# Substitutions in a minibinder against a Methylomonas redoxin

The target was a redoxin from an unclassified Methylomonas: MSMSAPPPSAVLIAVLTLSIPALAENNVVPACVYTTMDSQPATPLHNYQGKVVYLDFWASWCGPCVESFPFMNQLHTDLHSQGLEVVAVNLDEDLADGQAFLAQHPPKFTVVADADQQCARQLALKAMPSTYLIDRKGIIRATHLGFRAGEAAEFRKTVEAVLKEAP

The starting design was an 86-residue minibinder: MKKKKRKYSKFQLPEGLDEDTRLSTPIFHIKRTKLEMKRLLKELKEEAKNGKNPEEMKELAEEFEEEYEYFKEAHEALKKEVEKLQ

The predicted pose of the binder on its target:
Amino acid sequence: MSMSAPPPSAVLIAVLTLSIPALAENNVVPACVYTTMDSQPATPLHNYQGKVVYLDFWASWCGPCVESFPFMNQLHTDLHSQGLEVVAVNLDEDLADGQAFLAQHPPKFTVVADADQQCARQLALKAMPSTYLIDRKGIIRATHLGFRAGEAAEFRKTVEAVLKEAP
Amino acid sequence: MKKKKRKYSKFQLPEGLDEDTRLSTPIFHIKRTKLEMKRLLKELKEEAKNGKNPEEMKELAEEFEEEYEYFKEAHEALKKEVEKLQ
Repeated sequence: MSMSAPPPSAVLIAVLTLSIPALAENNVVPACVYTTMDSQPATPLHNYQGKVVYLDFWASWCGPCVESFPFMNQLHTDLHSQGLEVVAVNLDEDLADGQAFLAQHPPKFTVVADADQQCARQLALKAMPSTYLIDRKGIIRATHLGFRAGEAAEFRKTVEAVLKEAP
Repeated sequence: MKKKKRKYSKFQLPEGLDEDTRLSTPIFHIKRTKLEMKRLLKELKEEAKNGKNPEEMKELAEEFEEEYEYFKEAHEALKKEVEKLQ
């Protein structure tokens, strides 16, 4: 009977704990590093301080994501000048799939990529799509799982309320 | 340091999701799991070269890589079967 090796769990656990950043404390959005859809550095999320951020996670294979893009285009069109930044984070493994989606659903808002799903993991994303409304101080004020067109008007009222808060 | 519990240790769909999101959500979690396995395999291979127990880590990396390849094949088979239902 062969000698058993030490369990791999001990080494894997140690490596995982060293490489996993802490989850957000007190609903503060975690520091995230995104790229553009062309794999170039993108504006870090924390550089949007002073803006209200509508942070949406999507993928080209995500059916409900097709329906959320017109809503996000309208939010940008109507509210960007009031300090709203719509940021749509692509989670496709192959960015070419995300790029093909964008060609068919042209965004008026900022699109970035989270190619290794680092930010999705830090936020412990529970559904696809998921949306986070982040106030001007970087605090998550609302989380929405999925997308239904019938909920759009109510969610827009929430965005407008957060926009009216002082900087 | 306290070991933090993983939020994905037992998969349960969030309540109240629309039907399309109930489909896209497990797909997301499967794809995320595939990326995590790829990342862990890379770390095992680095430990096999540069770590404290290189021969033990080399064997573990080989075993894990076989499981990762099997997972990828099973995921592709699942995709083909789901496409037949479309």

All structures and outcomes described here were computed predictions, with no experimental measurement of affinity behind them.

## The first helix opposite target Trp61 and Met128

The first mutant changed binder Lys3 to Phe and Phe28 to Met, and was far inferior by the score to its parent, the starting design. In the parent, Phe28 projected from the first helix against target Trp61, Leu91, Leu125 and Met128, while Lys3 lay in the N-terminal loop without a steady partner. The mutant could not be placed reliably on the target. A flexible methionine may have filled this hydrophobic patch less well than a rigid ring, although neither substitution was tested alone.

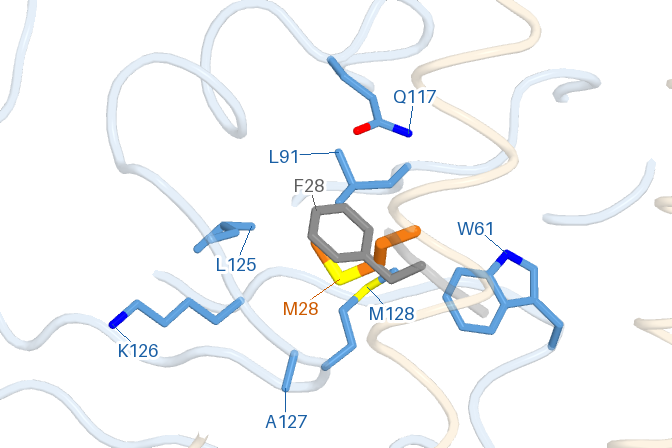
Binder Phe28 to Met, with the old side chain in gray, the new one in orange and target residues, including Trp61, Leu91, Leu125 and Met128, in blue. These views use one predicted model apiece and draw its polar contacts as dashes; the description keeps to bonds found in a majority of the models.

Changing binder Lys4 to Trp and Ile27 to Val was predicted to destabilize the complex severely. Ile27 had rested against target Trp61, Lys4 had made no lasting contact, and the mutant had no dependable binding pose. Valine is one carbon smaller and may have covered less of the indole ring, but the bulky tryptophan in the loop could also have contributed.

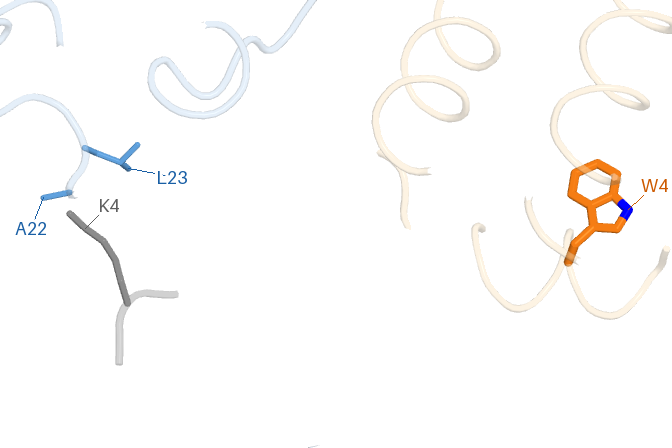
Binder Lys4 to Trp, with the mutant laid onto the parent's pose near target Ala22 and Leu23.

A mutant at the same binder positions, Lys4 to Met and Ile27 to Phe, was inferior by the score. Met4 found no partner, and Phe27 still lay against target Trp61. The binder shifted, and its Asp18 gained a hydrogen bond to the backbone of target Phe147. The larger ring may have required a less favorable seating that the new bond did not repay.

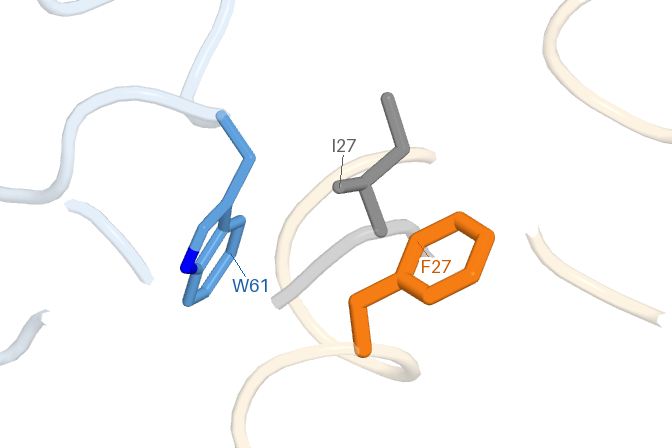
Binder Ile27 to Phe beside target Trp61.

A large destabilization was predicted when binder Lys4 to Phe was combined with Phe28 to Ile. No credible pose emerged. Of the two positions, only 28 had engaged the target, which suggested that a branched aliphatic side chain replaced the ring poorly between target Trp61 and Leu125, at least in this background.

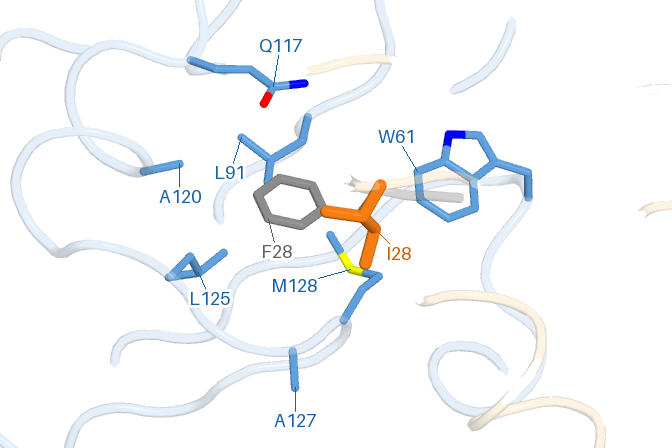
Binder Phe28 to Ile, laid onto the parent's pose among target Trp61, Leu91, Leu125 and Met128.

The binder substitutions Lys7 to Arg and Met57 to Arg gave a mutant inferior by the score. Neither position, one in the loop and one in the second helix, contacted the target steadily before or after. Binder Arg32 even gained a hydrogen bond to the backbone of target Leu125, so the contacts did not explain the decline.

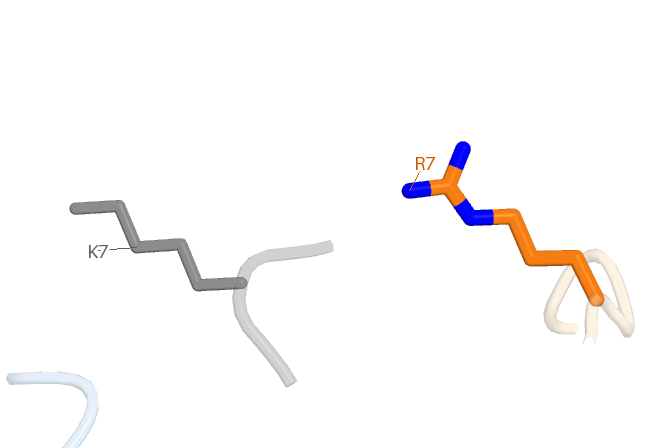
Binder Lys7 to Arg, with the parent laid onto the new pose and no target residue close enough to draw.

With Thr25 to Ile and Lys45 to Glu, the binder became far inferior by the score. Thr25 had sat against target Ala127 and hydrogen-bonded to the backbone of target Met128, whereas Lys45 had no steady partner. The mutant's placement was uncertain. Isoleucine adds bulk and lacks a hydroxyl, a plausible handicap so near the target's main chain.

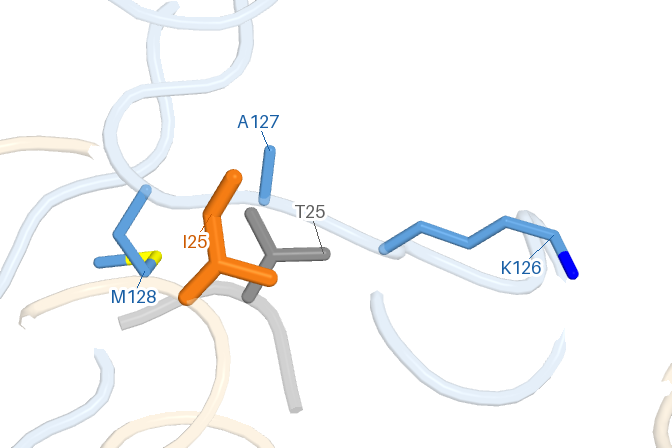
Binder Thr25 to Ile next to target Lys126, Ala127 and Met128.

Binder Ile27 to Val, now paired with Glu56 to Gln, was predicted to destabilize the complex. Val27 still met target Trp61, but in a shifted pose, and position 56 remained out of contact. The loss was milder than when Val27 accompanied Trp4, implying that the companion substitution mattered. The starting design remained the parent.

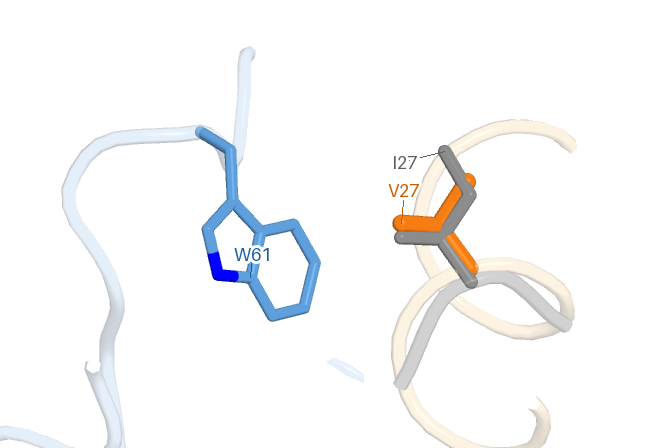
Binder Ile27 to Val beside target Trp61.

## The polar edge around target Arg121

Substituting binder Arg6 to Asp and Arg39 to Tyr proved inferior by the score. Arg39 had stood near the like charge of target Arg121, whereas Tyr39 leaned on target Asp116 and hydrogen-bonded to it. Position 6 had no steady contact in either form. As the pose moved, binder Arg32 gained a hydrogen bond to the backbone of target Leu125, and binder Glu36 exchanged its salt bridge with target Arg121 for simple packing. Relieving an apparent repulsion was evidently not enough.

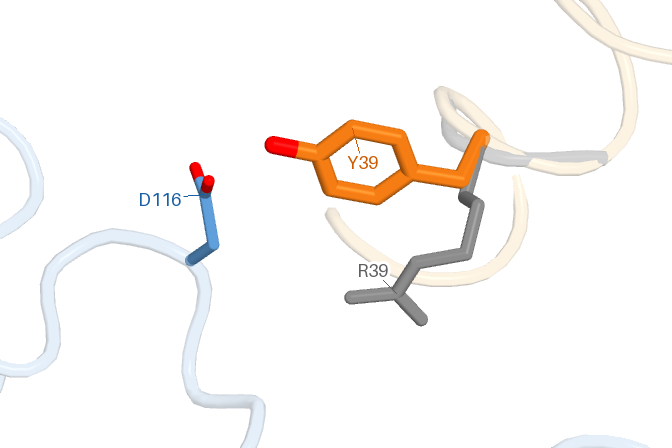
Binder Arg39 to Tyr near target Asp116, with the parent laid onto the new pose.

Four binder substitutions, Lys3 to Tyr, Arg6 to Gln, Glu36 to Asn and Glu73 to Gly, were together predicted to stabilize the complex, and this mutant became the parent. Positions 3, 6 and 73 had no steady target contact before or after. The pose shifted, and Asn36 only grazed target Arg121, with which Glu36 had formed a salt bridge. These contacts did not account for the gain, though they suggested that the bridge was dispensable.

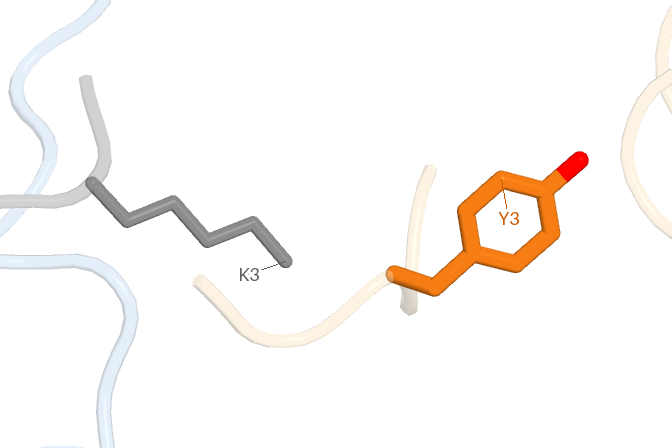
Binder Lys3 to Tyr, with the earlier binder laid onto the new pose and no target residue within drawing distance.

The mutant carrying binder Lys2 to Ile, Phe28 to Ile, Arg32 to Ser and Arg39 to Asp was about level with the new parent by the score and was not retained. Ile28 reached target Trp61, Leu91, Gln117 and Met128, but not Leu125. Ser32 lay against target Arg121, Asp39 formed a salt bridge with that arginine, and position 2 stayed free. In the shifted pose, binder Lys31 moved from target Trp61 to Glu93, binder Leu35 met target Arg121, and binder His29 hydrogen-bonded to the backbone of target Leu125. Isoleucine could therefore be accommodated at position 28, perhaps because better charge matching offset the loss of the ring.

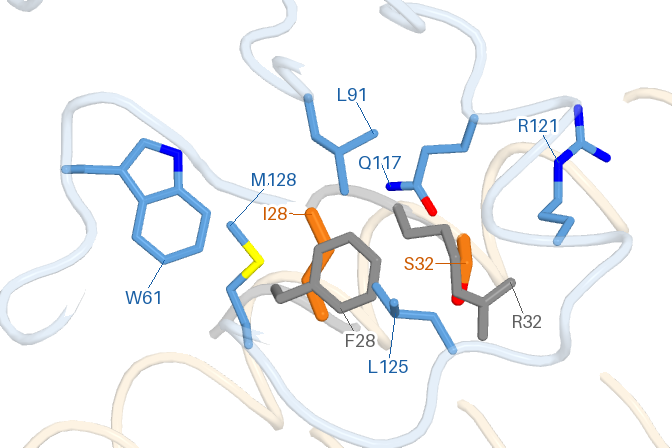
Binder Phe28 to Ile and Arg32 to Ser, with target residues including Trp61, Gln117, Arg121 and Met128.

## The target loop at Gly146 and Phe147

Changing binder Thr21 to Ser and Pro26 to Leu produced a mutant superior by the score, and both substitutions were carried forward. Thr21 had rested on target Gly146, whereas Ser21 hydrogen-bonded to the backbone of target Phe147. Losing the methyl group may have let the hydroxyl approach the main chain. Position 26 had no steady target contact, but proline lacks the amide hydrogen used in helical bonding, so leucine may have steadied the first helix. The two effects could not be separated.

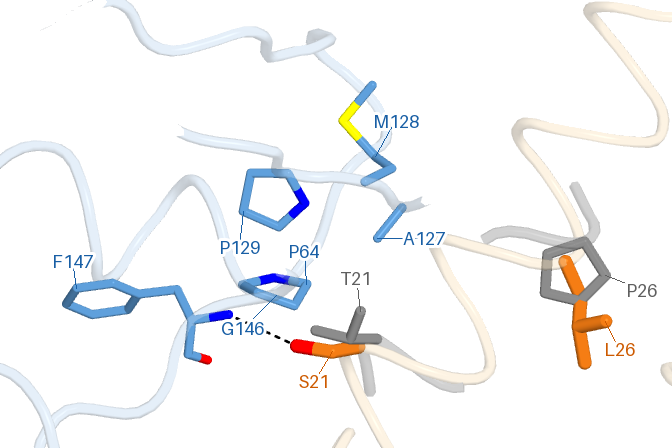
Binder Thr21 to Ser and Pro26 to Leu, with target residues including Pro64, Met128, Gly146 and Phe147.

## The target segment from Asp116 to Met128

Little change in stability was predicted for binder Arg32 to Gln with Arg39 to Tyr, and the parent was kept. Arg32 had brushed target Gln117, and Gln32 made similarly faint contacts with target Gln117, Ala120 and Arg121. Tyr39 removed the like charge near target Arg121 but scarcely reached target Asp116, while binder Pro14 lost its contact with target Leu145. The new contacts were probably too marginal to bring a net benefit.

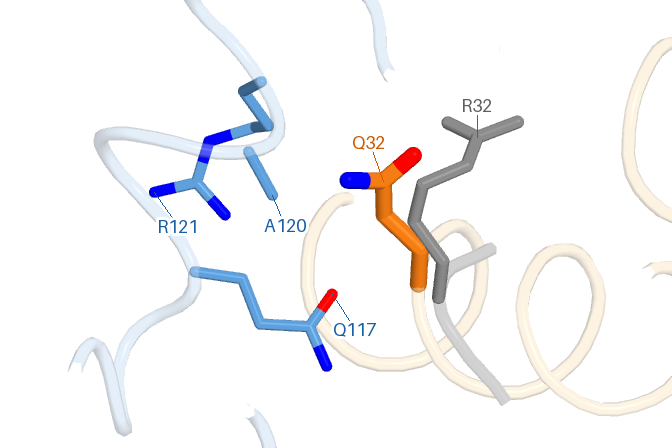
Binder Arg32 to Gln near target Gln117, Ala120 and Arg121.

Combining binder Thr25 to Ile, Ile27 to Tyr, Phe28 to Met and Leu35 to Arg was predicted to destabilize the complex greatly. All four positions had touched the target: 25 at Ala127 and Met128, 27 at Trp61, 28 in the hydrophobic patch and 35 at Gln117. No reliable pose remained. Ile25 and Met28 had each appeared in an earlier severe loss, making them plausible causes, but blame could not be assigned to either.

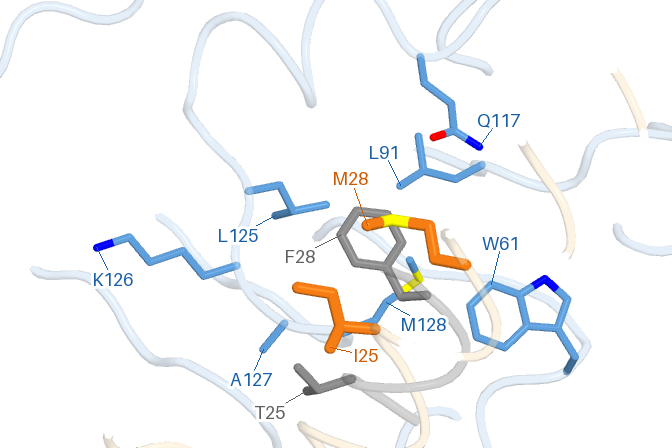
Binder Phe28 to Met and Thr25 to Ile, with target residues including Trp61, Leu91, Ala127 and Met128.

The pair of binder substitutions Gln12 to Glu and Arg32 to Ser was superior by the score and supplied the next parent. Where Arg32 had only skimmed target Gln117, Ser32 hydrogen-bonded to both Gln117 and Arg121. Target Arg121 also gained packing from binder Asn36 and a salt bridge with binder Glu67 in the second helix, and was no longer close to binder Arg39. A small, neutral side chain may have allowed the target's arginine to settle among more suitable partners. Position 12 made no steady contact, although an effect of its new charge could not be excluded.

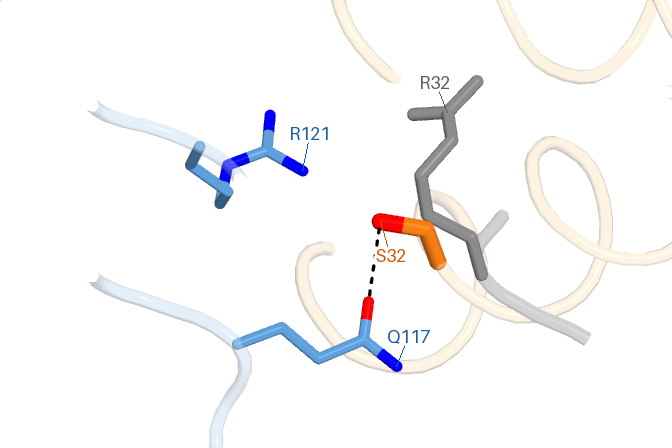
Binder Arg32 to Ser beside target Gln117 and Arg121.

Binder Tyr3 to Arg with Lys58 to Leu left the score essentially unchanged and was not carried forward. Tyr3 had by now come to lie against target Gln122, and Arg3 gave up that contact. Position 58 had no steady partner in either form. The tyrosine's contact thus appeared to contribute little.

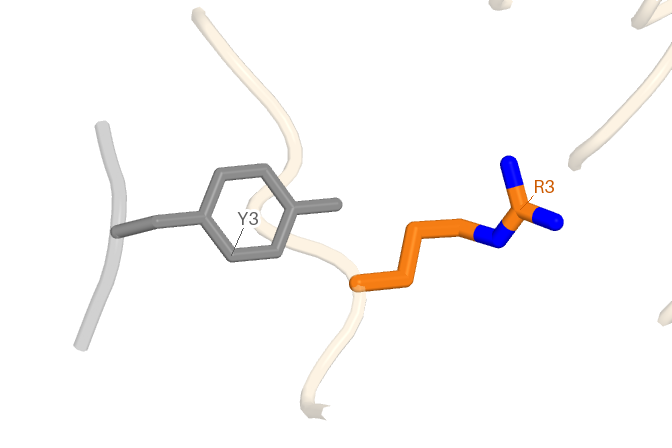
Binder Tyr3 to Arg, with the parent laid onto the new pose and no target residue near enough to show.

## The surface between target Cys62 and Met128

A mutant bearing binder Leu17 to Tyr, Ser24 to Val, Phe28 to His and Arg39 to Phe was far inferior by the score. In the parent, Leu17 lay against target Ala127 and Leu145, and Ser24 fitted against target Cys62 and Met128, hydrogen-bonding to the latter's backbone. Phe28 occupied the hydrophobic patch, while Arg39 only grazed target Gln118. The mutant could not be positioned with confidence. Loss of the serine hydroxyl and a more polar ring at 28 were reasonable explanations, though neither was isolated.

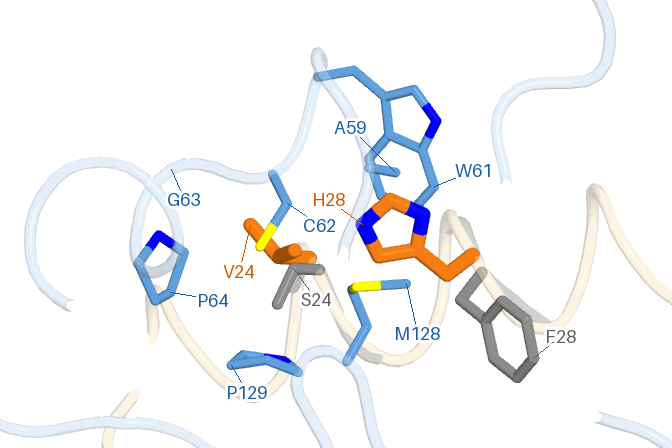
Binder Phe28 to His and Ser24 to Val, laid onto the parent's pose near target Trp61, Cys62, Pro64 and Met128.

Destabilization was predicted for binder Lys4 to Arg with Ser24 to Ile. Arg4 lost a faint contact with target Gln122. Ile24 pressed against target Trp61, Cys62 and Pro64, but lacked the serine's hydrogen bond to target Met128. Nearby, binder Asp20 left target Pro64, and binder Ser21 lost its bond to the backbone of target Phe147. The larger side chain may have held this end of the helix away from its partners.

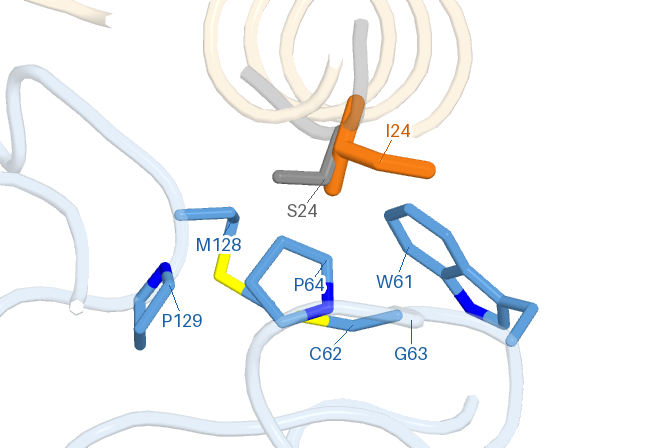
Binder Ser24 to Ile among target Trp61, Cys62, Pro64 and Met128.

The binder substitutions Gln6 to Met, Pro14 to Arg, Phe28 to Leu and Glu67 to Asp were predicted to destabilize the complex strongly. Met6 made fuller contact with target Arg121, and Asp67 preserved the salt bridge to it. However, Arg14 kept target Leu145 while losing Lys126, and Leu28 kept target Trp61, Leu125 and Met128 while losing Leu91. Binder Ser24 no longer bonded to the backbone of target Met128, and binder His29 abandoned target Lys126 for a backbone hydrogen bond to Leu125. Altered packing at 14 and 28 may have disturbed the neighboring hydrogen bonds.

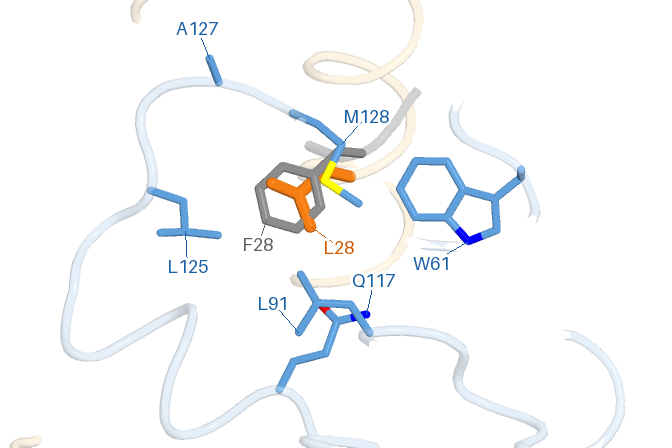
Binder Phe28 to Leu, with target residues including Trp61, Leu91, Leu125 and Met128.

## The interface as a whole

The best design was the parent established by Gln12 to Glu and Arg32 to Ser, and it was far superior to the starting design by the score. It also carried Lys3 to Tyr, Arg6 to Gln, Thr21 to Ser, Pro26 to Leu, Glu36 to Asn and Glu73 to Gly, and its interface was predicted with confidence.

Its sequence was: MKYKKQKYSKFELPEGLDEDSRLSTLIFHIKSTKLNMKRLLKELKEEAKNGKNPEEMKELAEEFEEEYEYFKGAHEALKKEVEKLQ

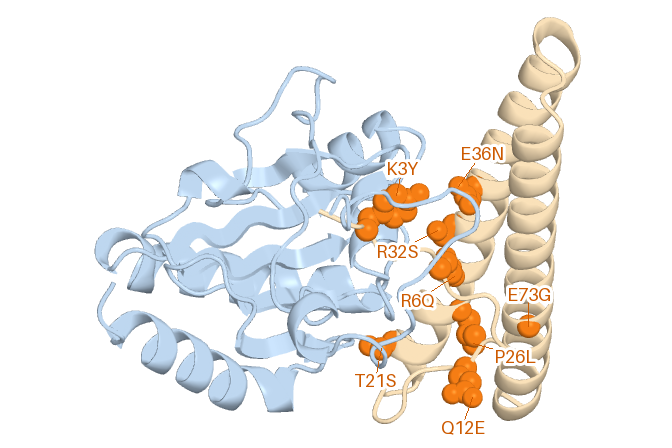
The whole final complex, with the target in pale blue, the binder in pale orange and side chains that differ from the start as orange spheres.

The predictions favored a binder whose first helix combined hydrophobic packing with hydrogen bonds to the target's main chain. Because substitutions always came in groups, the preferences at single positions remained inferences. At the center, they pointed to phenylalanine at binder position 28, spanning target Trp61, Leu91, Leu125 and Met128, and to isoleucine at 27 against target Trp61. Small hydroxyl residues suited the backbone contacts, with binder Ser21 bonding to target Phe147 and binder Ser24 and Thr25 to target Met128. Binder His29 added a bond to the backbone of target Lys126. In the preceding binder loop, nonpolar Pro14 and Leu17 covered target Leu145, and the backbone of Gly16 bonded to target Arg148.

Around target Gln117 and Arg121, the predictions favored small, neutral polar residues, binder Ser32 and Asn36, supported by Leu35 and an acidic side chain at 67. They generally disfavored mutants with branched hydrophobic residues at 24 or 25, a smaller or aromatic residue at 27, or a replacement for Phe28, which at best broke even. Improvement came in mutants that left this center intact and changed the residues around it.